Student: A tryptophan on one of the target's strands lies against several binder side chains. What are these two proteins?

Tutor: The target is a DUF551 domain-containing protein from Acinetobacter, possibly just one domain of it, and the binder is a nanobody. Every structure and binding effect here is predicted by computation, not measured.

Student: The target sequence is: MAEWISVKDELPNSDDPVLIKTSRNKIYSAYLDLEHVYEDDSVWKRTWLSNLNSAEIANYLDECEEIIQWSSMPK

The starting nanobody, numbered sequentially rather than by an antibody scheme, is: EVQLLESGGGLVQPGGSLRLSCAASGRSISNLPMAWFRQAPGKERELVSEIINRGRTKYADSVKGRFTISRDNSKNTLYLQMNSLKPEDTAVYYCNALRMTIDEVYSYWGQGTLVTVSS

Predicted complex (target, then binder):
């Protein structure tokens, strides 16, 4: 069963394919990539990448558009 | 809530080996960012090794080639294989797991396991 989960409540496991929904109600097939910003820093970069071509989803978004929810892939 | 329990610490001679385990309960650790940290007396806690997405691993320069981090998702357990141990590896070793939202990082820590490398 697919449910939409707010990115403010939980992020998916890295590399798992998911559906994401934007603040303009657009849906993409994507996965989350995680990276340390600096070696000794606790800051993490969270990047959504397209399952189709691994491009950053942000490249397709309008200036004020945000990714707000995600859901597990339908099975 | 993730609960982490380290084990496998002890006294070992220089050049020896130990395998640390971090048993997790309360939640699956599959694909969570996880790490080993250590803290020697009088020093700040430092990152030893981490494992993140796609099984990517990272090691502190001081342990590269000697330590290996691994994870067994079926046992919900993180491991640290420590070989060629040196006196400077003496520390309390801590297991760490992270849960993230878009805005926040939440850390879960074990109580630590003591490793002493001495003649």

That tryptophan is the target's Trp44, and the binder's Leu98, in CDR3, rests on it. What if L98P comes with R56S and T101H? Arg56, in CDR2, hydrogen-bonds to the backbone of target Leu34. Thr101, in CDR3, lies against target Lys8 and Asp9, its backbone bonding to target Arg46.

Tutor: That variant scores far below the start, with no reliable pose. Three contact positions change together, so none can be singled out.

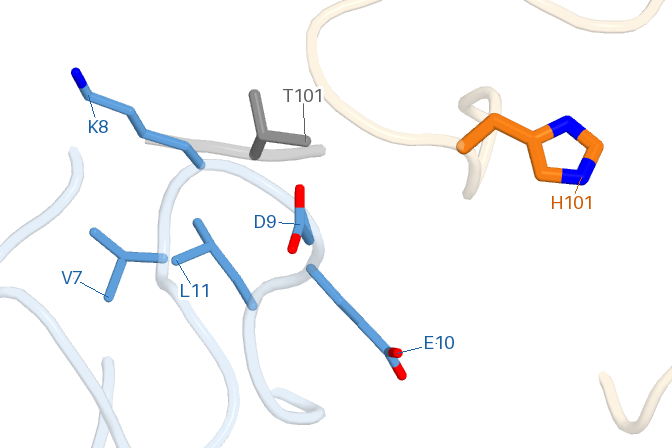
T101H laid onto the earlier pose near target Val7 to Leu11, with the old side chain gray, the new one orange and the target blue. Each close-up shows one of several predicted models, with close polar atoms joined by dashes; the text goes by what most predictions agree on, which may be fewer bonds.

Student: How about N31V, N53S and T101Y? Asn31, in CDR1, grazes target Asn13, Ser14 and Asp16. Asn53, in CDR2, touches target Ser14 and hydrogen-bonds to Asp33.

Tutor: It is a much poorer predicted binder, and its placement is uncertain. A ring at 101 may crowd the target's loop, but the other mutations could also contribute.

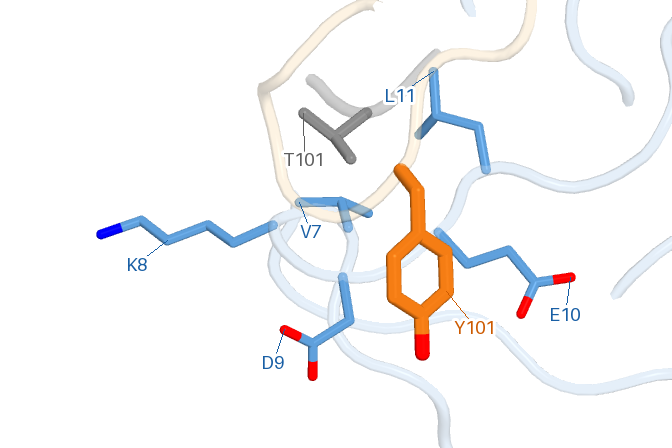
T101Y laid onto the earlier pose, beside target Val7 to Leu11.

Student: And M100K alone? In CDR3, Met100 pairs its backbone with target Leu11 and packs against Leu34 and Trp44.

Tutor: It underperforms in silico, without a dependable pose. Burying a charge against those hydrophobic side chains is probably costly.

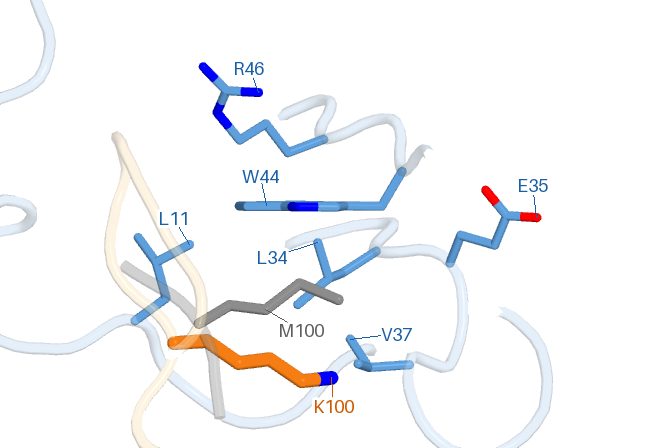
M100K among target residues including Leu11, Leu34 and Trp44.

Student: What does S30T do? The backbone of Ser30, in CDR1, hydrogen-bonds to target Asn13.

Tutor: The variant scores below the start and has no clear pose. Threonine could keep a backbone bond, so the contacts don't explain this.

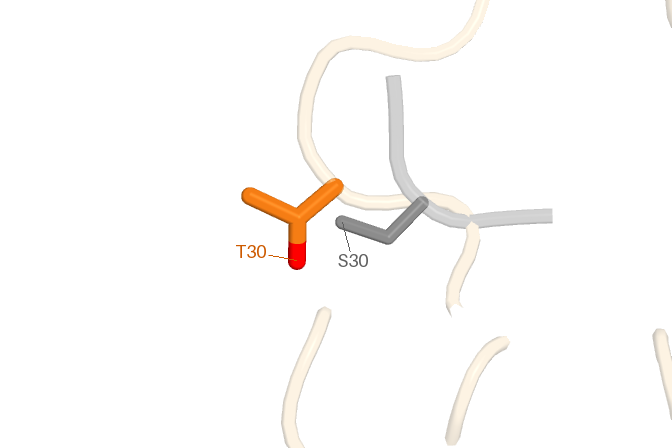
S30T, with no target residue near enough to draw.

Student: Take R54N, R56F and T101I. Arg54, in CDR2, forms salt bridges with target Asp15 and Asp33, and also meets Asp15 through packing and a backbone bond.

Tutor: Predicted binding is far poorer, and the pose is unreliable. Removing two positive charges near those aspartates may hurt, though Thr101 is lost too.

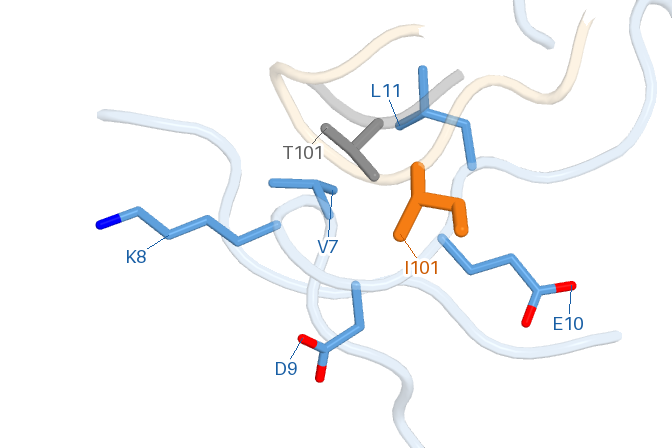
T101I laid onto the earlier pose, alongside target Val7 to Leu11.

Student: What about T101M by itself, at that contact with target Lys8 and Asp9?

Tutor: It scores far below the start, with no convincing pose. This isolates position 101, and suggests that a small, polar threonine suits the charged loop better than a long hydrophobic chain.

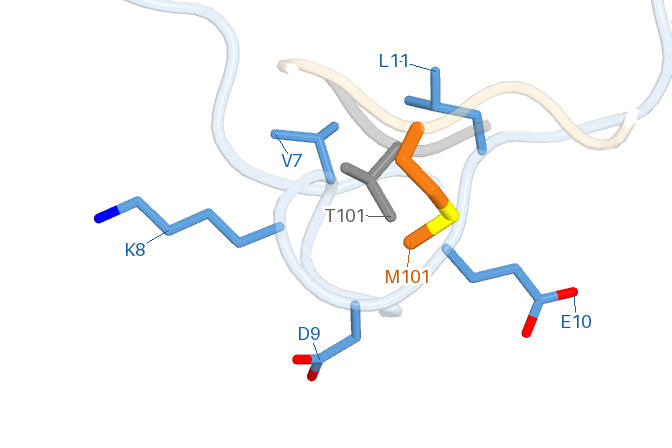
T101M next to target Val7 to Leu11.

Student: Suppose I52L, K58W and R99N come together. In CDR2, Ile52 only brushes target Trp44 and Lys58 has no lasting contact. Arg99, in CDR3, bonds to the backbone of target Asp9.

Tutor: The variant underperforms badly in silico and cannot be placed with confidence. Asparagine may be too short to replace arginine's bond, but that isn't tested alone.

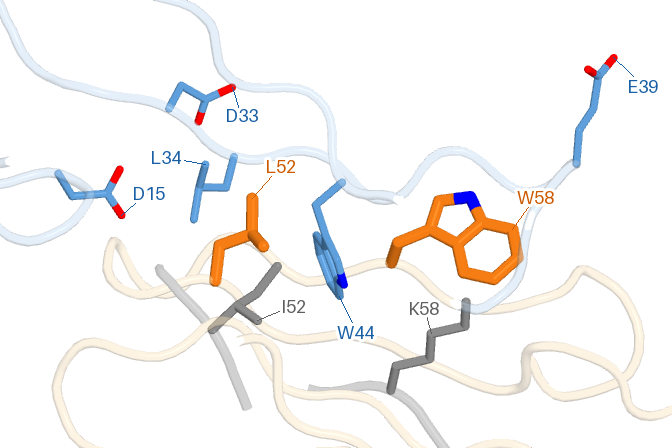
I52L and K58W, with target residues including Leu34, Glu39 and Trp44.

Student: What of S30A, N53T and D103E? The first two alter the contacts with target Asn13, Ser14 and Asp33, while Asp103, in CDR3, skims target Lys8 and Arg46.

Tutor: Together they make a far poorer predicted binder. With no trustworthy pose, the cause stays open.

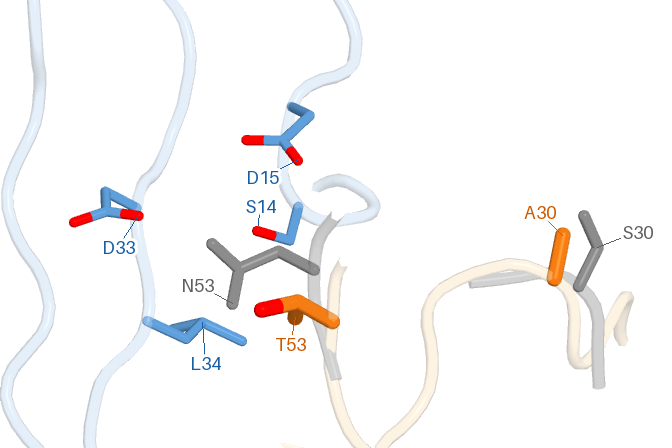
N53T and S30A, with target Ser14, Asp15, Asp33 and Leu34.

Student: Consider L98G, T101P and E104K, all in CDR3. Leu98 touches target Trp44, and the backbones of Thr101 and Glu104 bond to target Arg46.

Tutor: This scores below the start, again without a firm pose. Glycine removes packing, proline restricts the backbone, and lysine brings positive charge near an arginine. Any of these might matter.

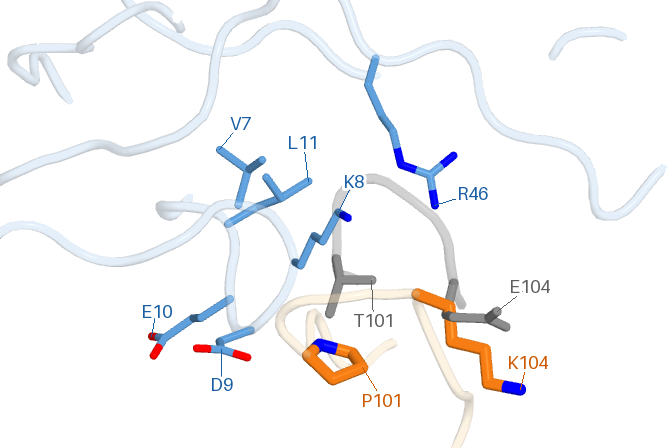
T101P and E104K laid onto the earlier pose, with target Val7 to Leu11 and Arg46.

Student: How do P33V, N53S and I102V fare? Pro33, in CDR1, sits on target Leu34 and Trp44, and Asn53 bonds to target Asp33. Ile102, in CDR3, pairs its backbone with target Val7 and packs against Val7 and Lys8.

Tutor: The variant outperforms the start by a wide margin in silico and becomes the running best. Val33 touches just Trp44, Val102 keeps the old contacts, and Ser53 lies against target Ser14 and Asp15, now bonding to Asp15.

Elsewhere, binder Arg27 gains a salt bridge to target Asp9, and binder Asn31 bonds to target Glu10 and packs on Pro12. Ser30 loses its backbone bond, and Arg54 its packing and salt bridge with Asp15. The binder's loops seem to resettle, but no single mutation earns the credit. N53S also appeared in a much poorer variant, so its companions matter.

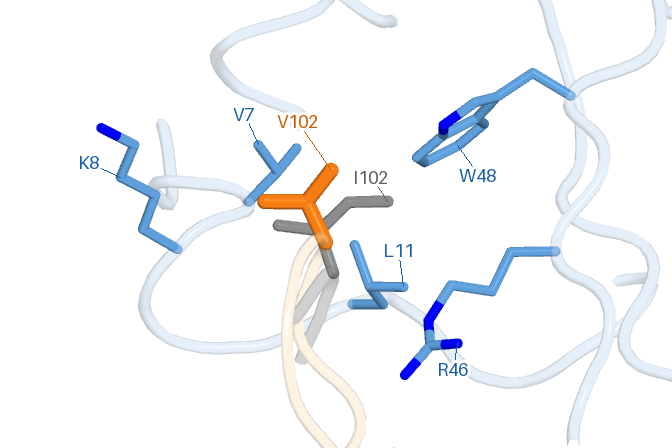
I102V with target Val7, Lys8, Leu11, Arg46 and Trp48.

Student: On that background, what about R56K? Arg56 now forms salt bridges with target Asp15 and Asp33, and hydrogen-bonds to Ser14 and the Leu34 backbone.

Tutor: Lysine gives a better predicted binder and is carried forward. It keeps all those interactions, while binder Asn31 loses packing with target Trp70, and Ser53 with Asp15. Its compact charged tip may fit between the aspartates more easily, though the contacts show no gain.

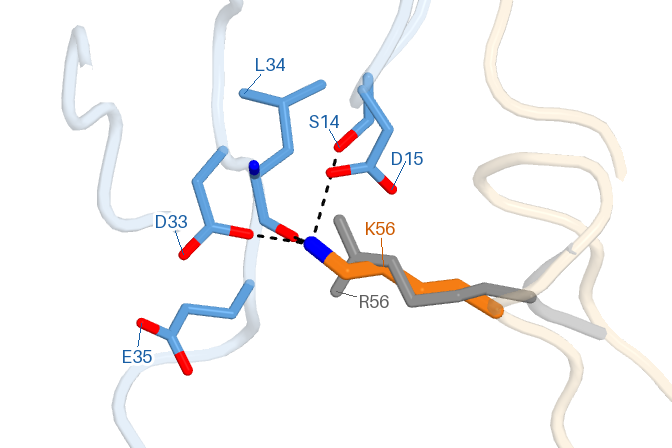
R56K with target Ser14, Asp15, Asp33, Leu34 and Glu35.

Student: What happens with G55R, M100F and V105I? Gly55, in CDR2, has no stable contact. Met100 now packs against target Leu11, Leu34 and Trp44, which Val105, in CDR3, only grazes, along with Arg46.

Tutor: The variant scores above the running best and replaces it. Phe100 keeps methionine's contacts, Ile105 packs against Trp44 and Arg46, Arg55 brushes target Asp15, and Ser53 regains its packing there. Fuller coverage of the hydrophobic patch is a plausible reason, though the mutations aren't separated.

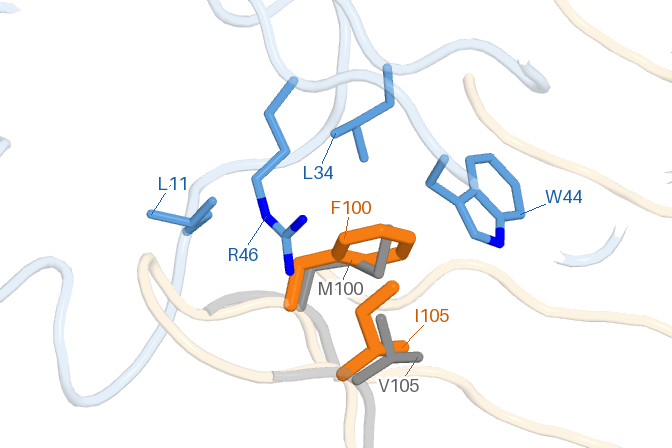
M100F and V105I with target Leu11, Leu34, Trp44 and Arg46.

Student: And F100V, where the ring meets target Leu11, Leu34 and Trp44?

Tutor: It underperforms heavily in silico. Valine keeps the backbone pairing but packs only on Leu34. Binder Ile52 picks up Leu34, and Ser53 loses its Asp15 packing. Given the lysine result too, position 100 seems to need both hydrophobicity and reach.

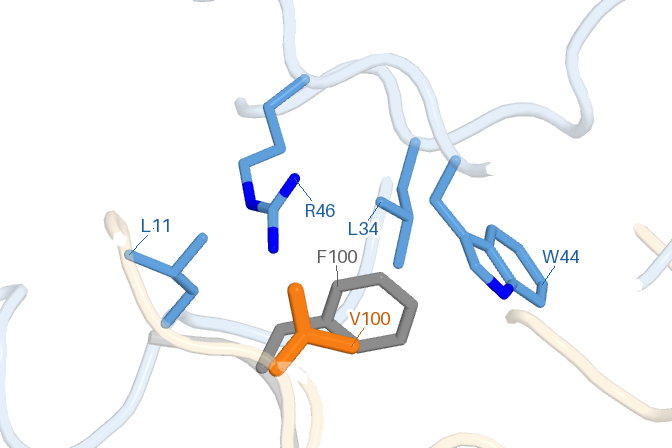
F100V with target Leu11, Leu34, Trp44 and Arg46.

Student: How about L32S, T57I and S107D? Leu32, in CDR1, skims target Asn13, while Thr57 in CDR2 and Ser107 in CDR3 make no regular contact.

Tutor: It scores about level with the running best, which stays. The new residues are just as peripheral, probably explaining the tolerance, although binder Arg27 loses a salt bridge with target Glu10.

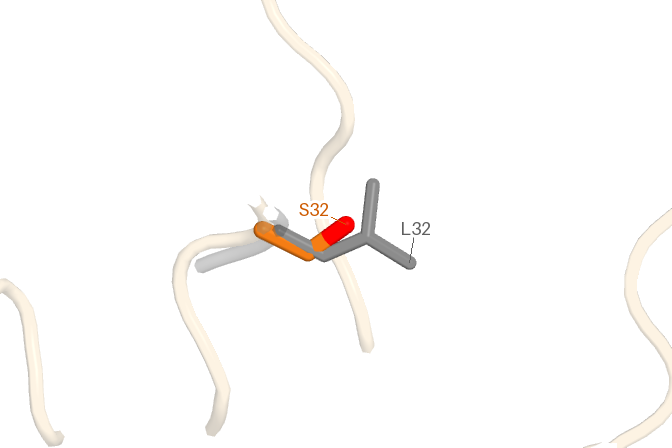
L32S, with no target residue within drawing range.

Student: Take S53K, L98M and R99M. Ser53 lies against target Ser14 and Asp15 and bonds to the latter, Leu98 rests on Trp44, and Arg99 bonds to the Asp9 backbone.

Tutor: That is a far poorer predicted binder. Lys53 trades its Asp15 bond for one to the Ser14 backbone and a salt bridge with target Asp16. Met98 still meets Trp44, but Met99 hardly reaches Asp9. Binder Ile52 gains packing on Ser14, while Asn31 loses it on Glu10. The lost bonds may outweigh the new ones.

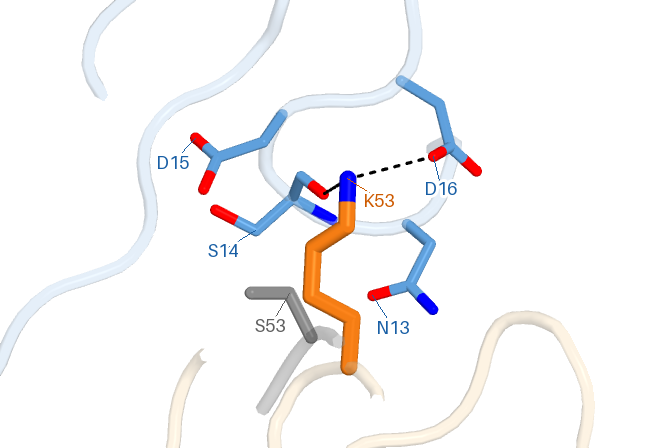
S53K beside target Asn13 to Asp16.

Student: What does E50M change? Glu50, in CDR2, hydrogen-bonds to target His36 and packs against Trp44.

Tutor: It scores below the running best. Methionine keeps the packing but loses the bond, and binder Lys58 bonds to His36 instead. The histidine apparently favors glutamate's carboxylate.

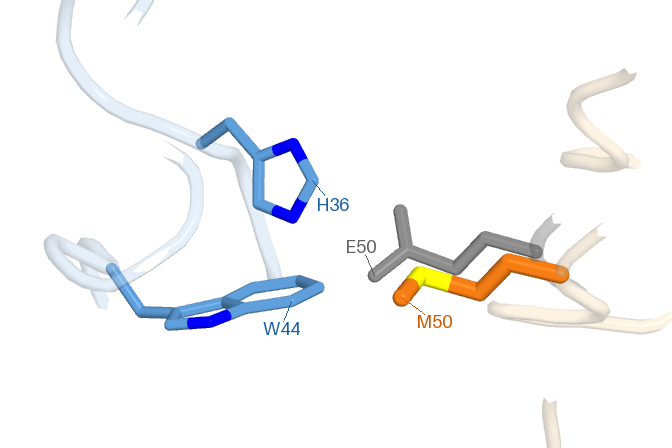
E50M with target His36 and Trp44.

Student: And R55W, where arginine just brushes target Asp15?

Tutor: Predicted binding is essentially unchanged, so Arg55 stays. Tryptophan packs on Asp15 to no evident benefit, suggesting that this edge position is permissive.

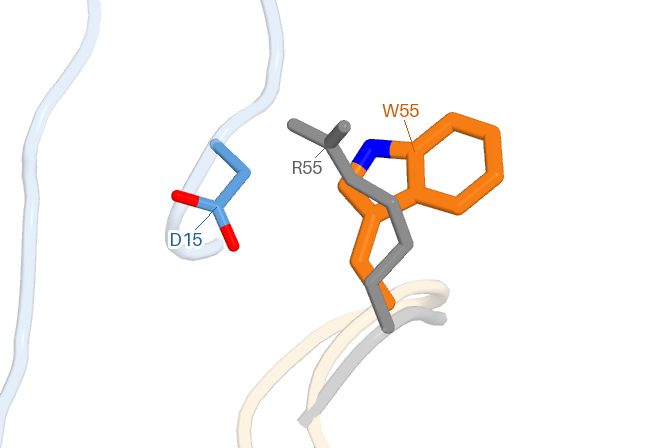
R55W beside target Asp15.

Student: What about S53Q alone, replacing the serine that touches target Ser14 and bonds to Asp15?

Tutor: It underperforms the running best in silico. Glutamine bonds to target Asp16 but gives up serine's contacts. Like lysine, it may be too long to sit snugly against this loop.

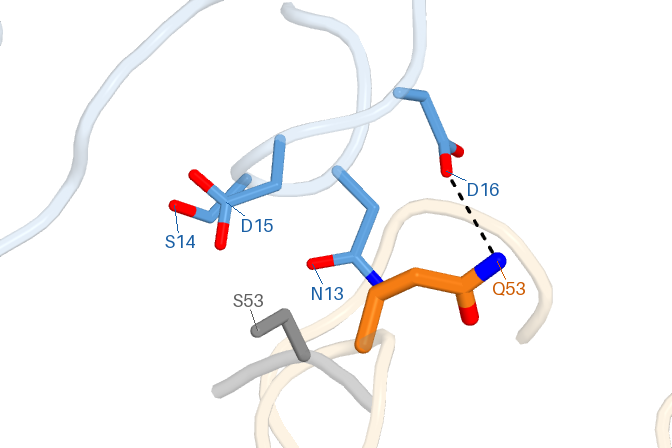
S53Q beside target Asn13 to Asp16.

Student: Which design is best overall?

Tutor: The one carrying P33V, N53S, G55R, R56K, M100F, I102V and V105I. It is a far better predicted binder than the start, with a confidently modelled interface.

Its sequence is: EVQLLESGGGLVQPGGSLRLSCAASGRSISNLVMAWFRQAPGKERELVSEIISRRKTKYADSVKGRFTISRDNSKNTLYLQMNSLKPEDTAVYYCNALRFTVDEIYSYWGQGTLVTVSS

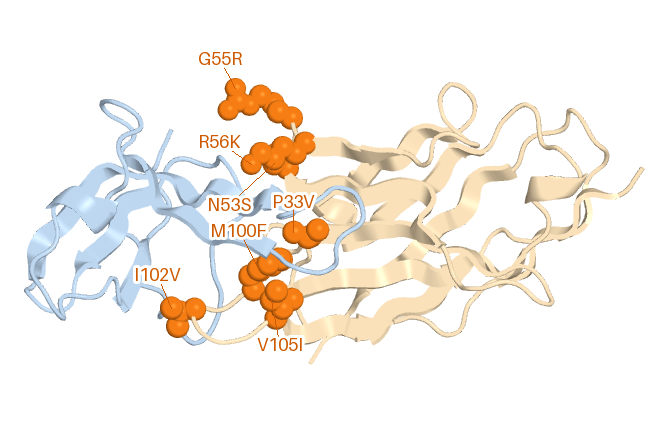
The final complex, with the target pale blue, the binder pale orange and the side chains that differ from the start as orange spheres.

Student: So what does this target want from a binder?

Tutor: The predictions favor a large hydrophobic side chain at binder position 100, such as phenylalanine, spanning target Leu11, Leu34 and Trp44, with Ile52, Leu98 and Ile105 also covering the tryptophan. CDR3 runs along the target's Val7 to Leu11 loop, pairing backbones at 100 and 102, with threonine preferred at 101 and Arg99 bonding to the Asp9 backbone.

Around that core they favor polar partners: lysine at 56 between target Asp15 and Asp33, a small serine at 53 for Asp15, and glutamate at 50 for His36. Binder Arg27 and Asn31 meet target Glu10, while 32, 55, 57 and 107 appear tolerant. They disfavor a charged or short side chain at 100, bulk at 101, long side chains at 53, and a nonpolar replacement for Glu50.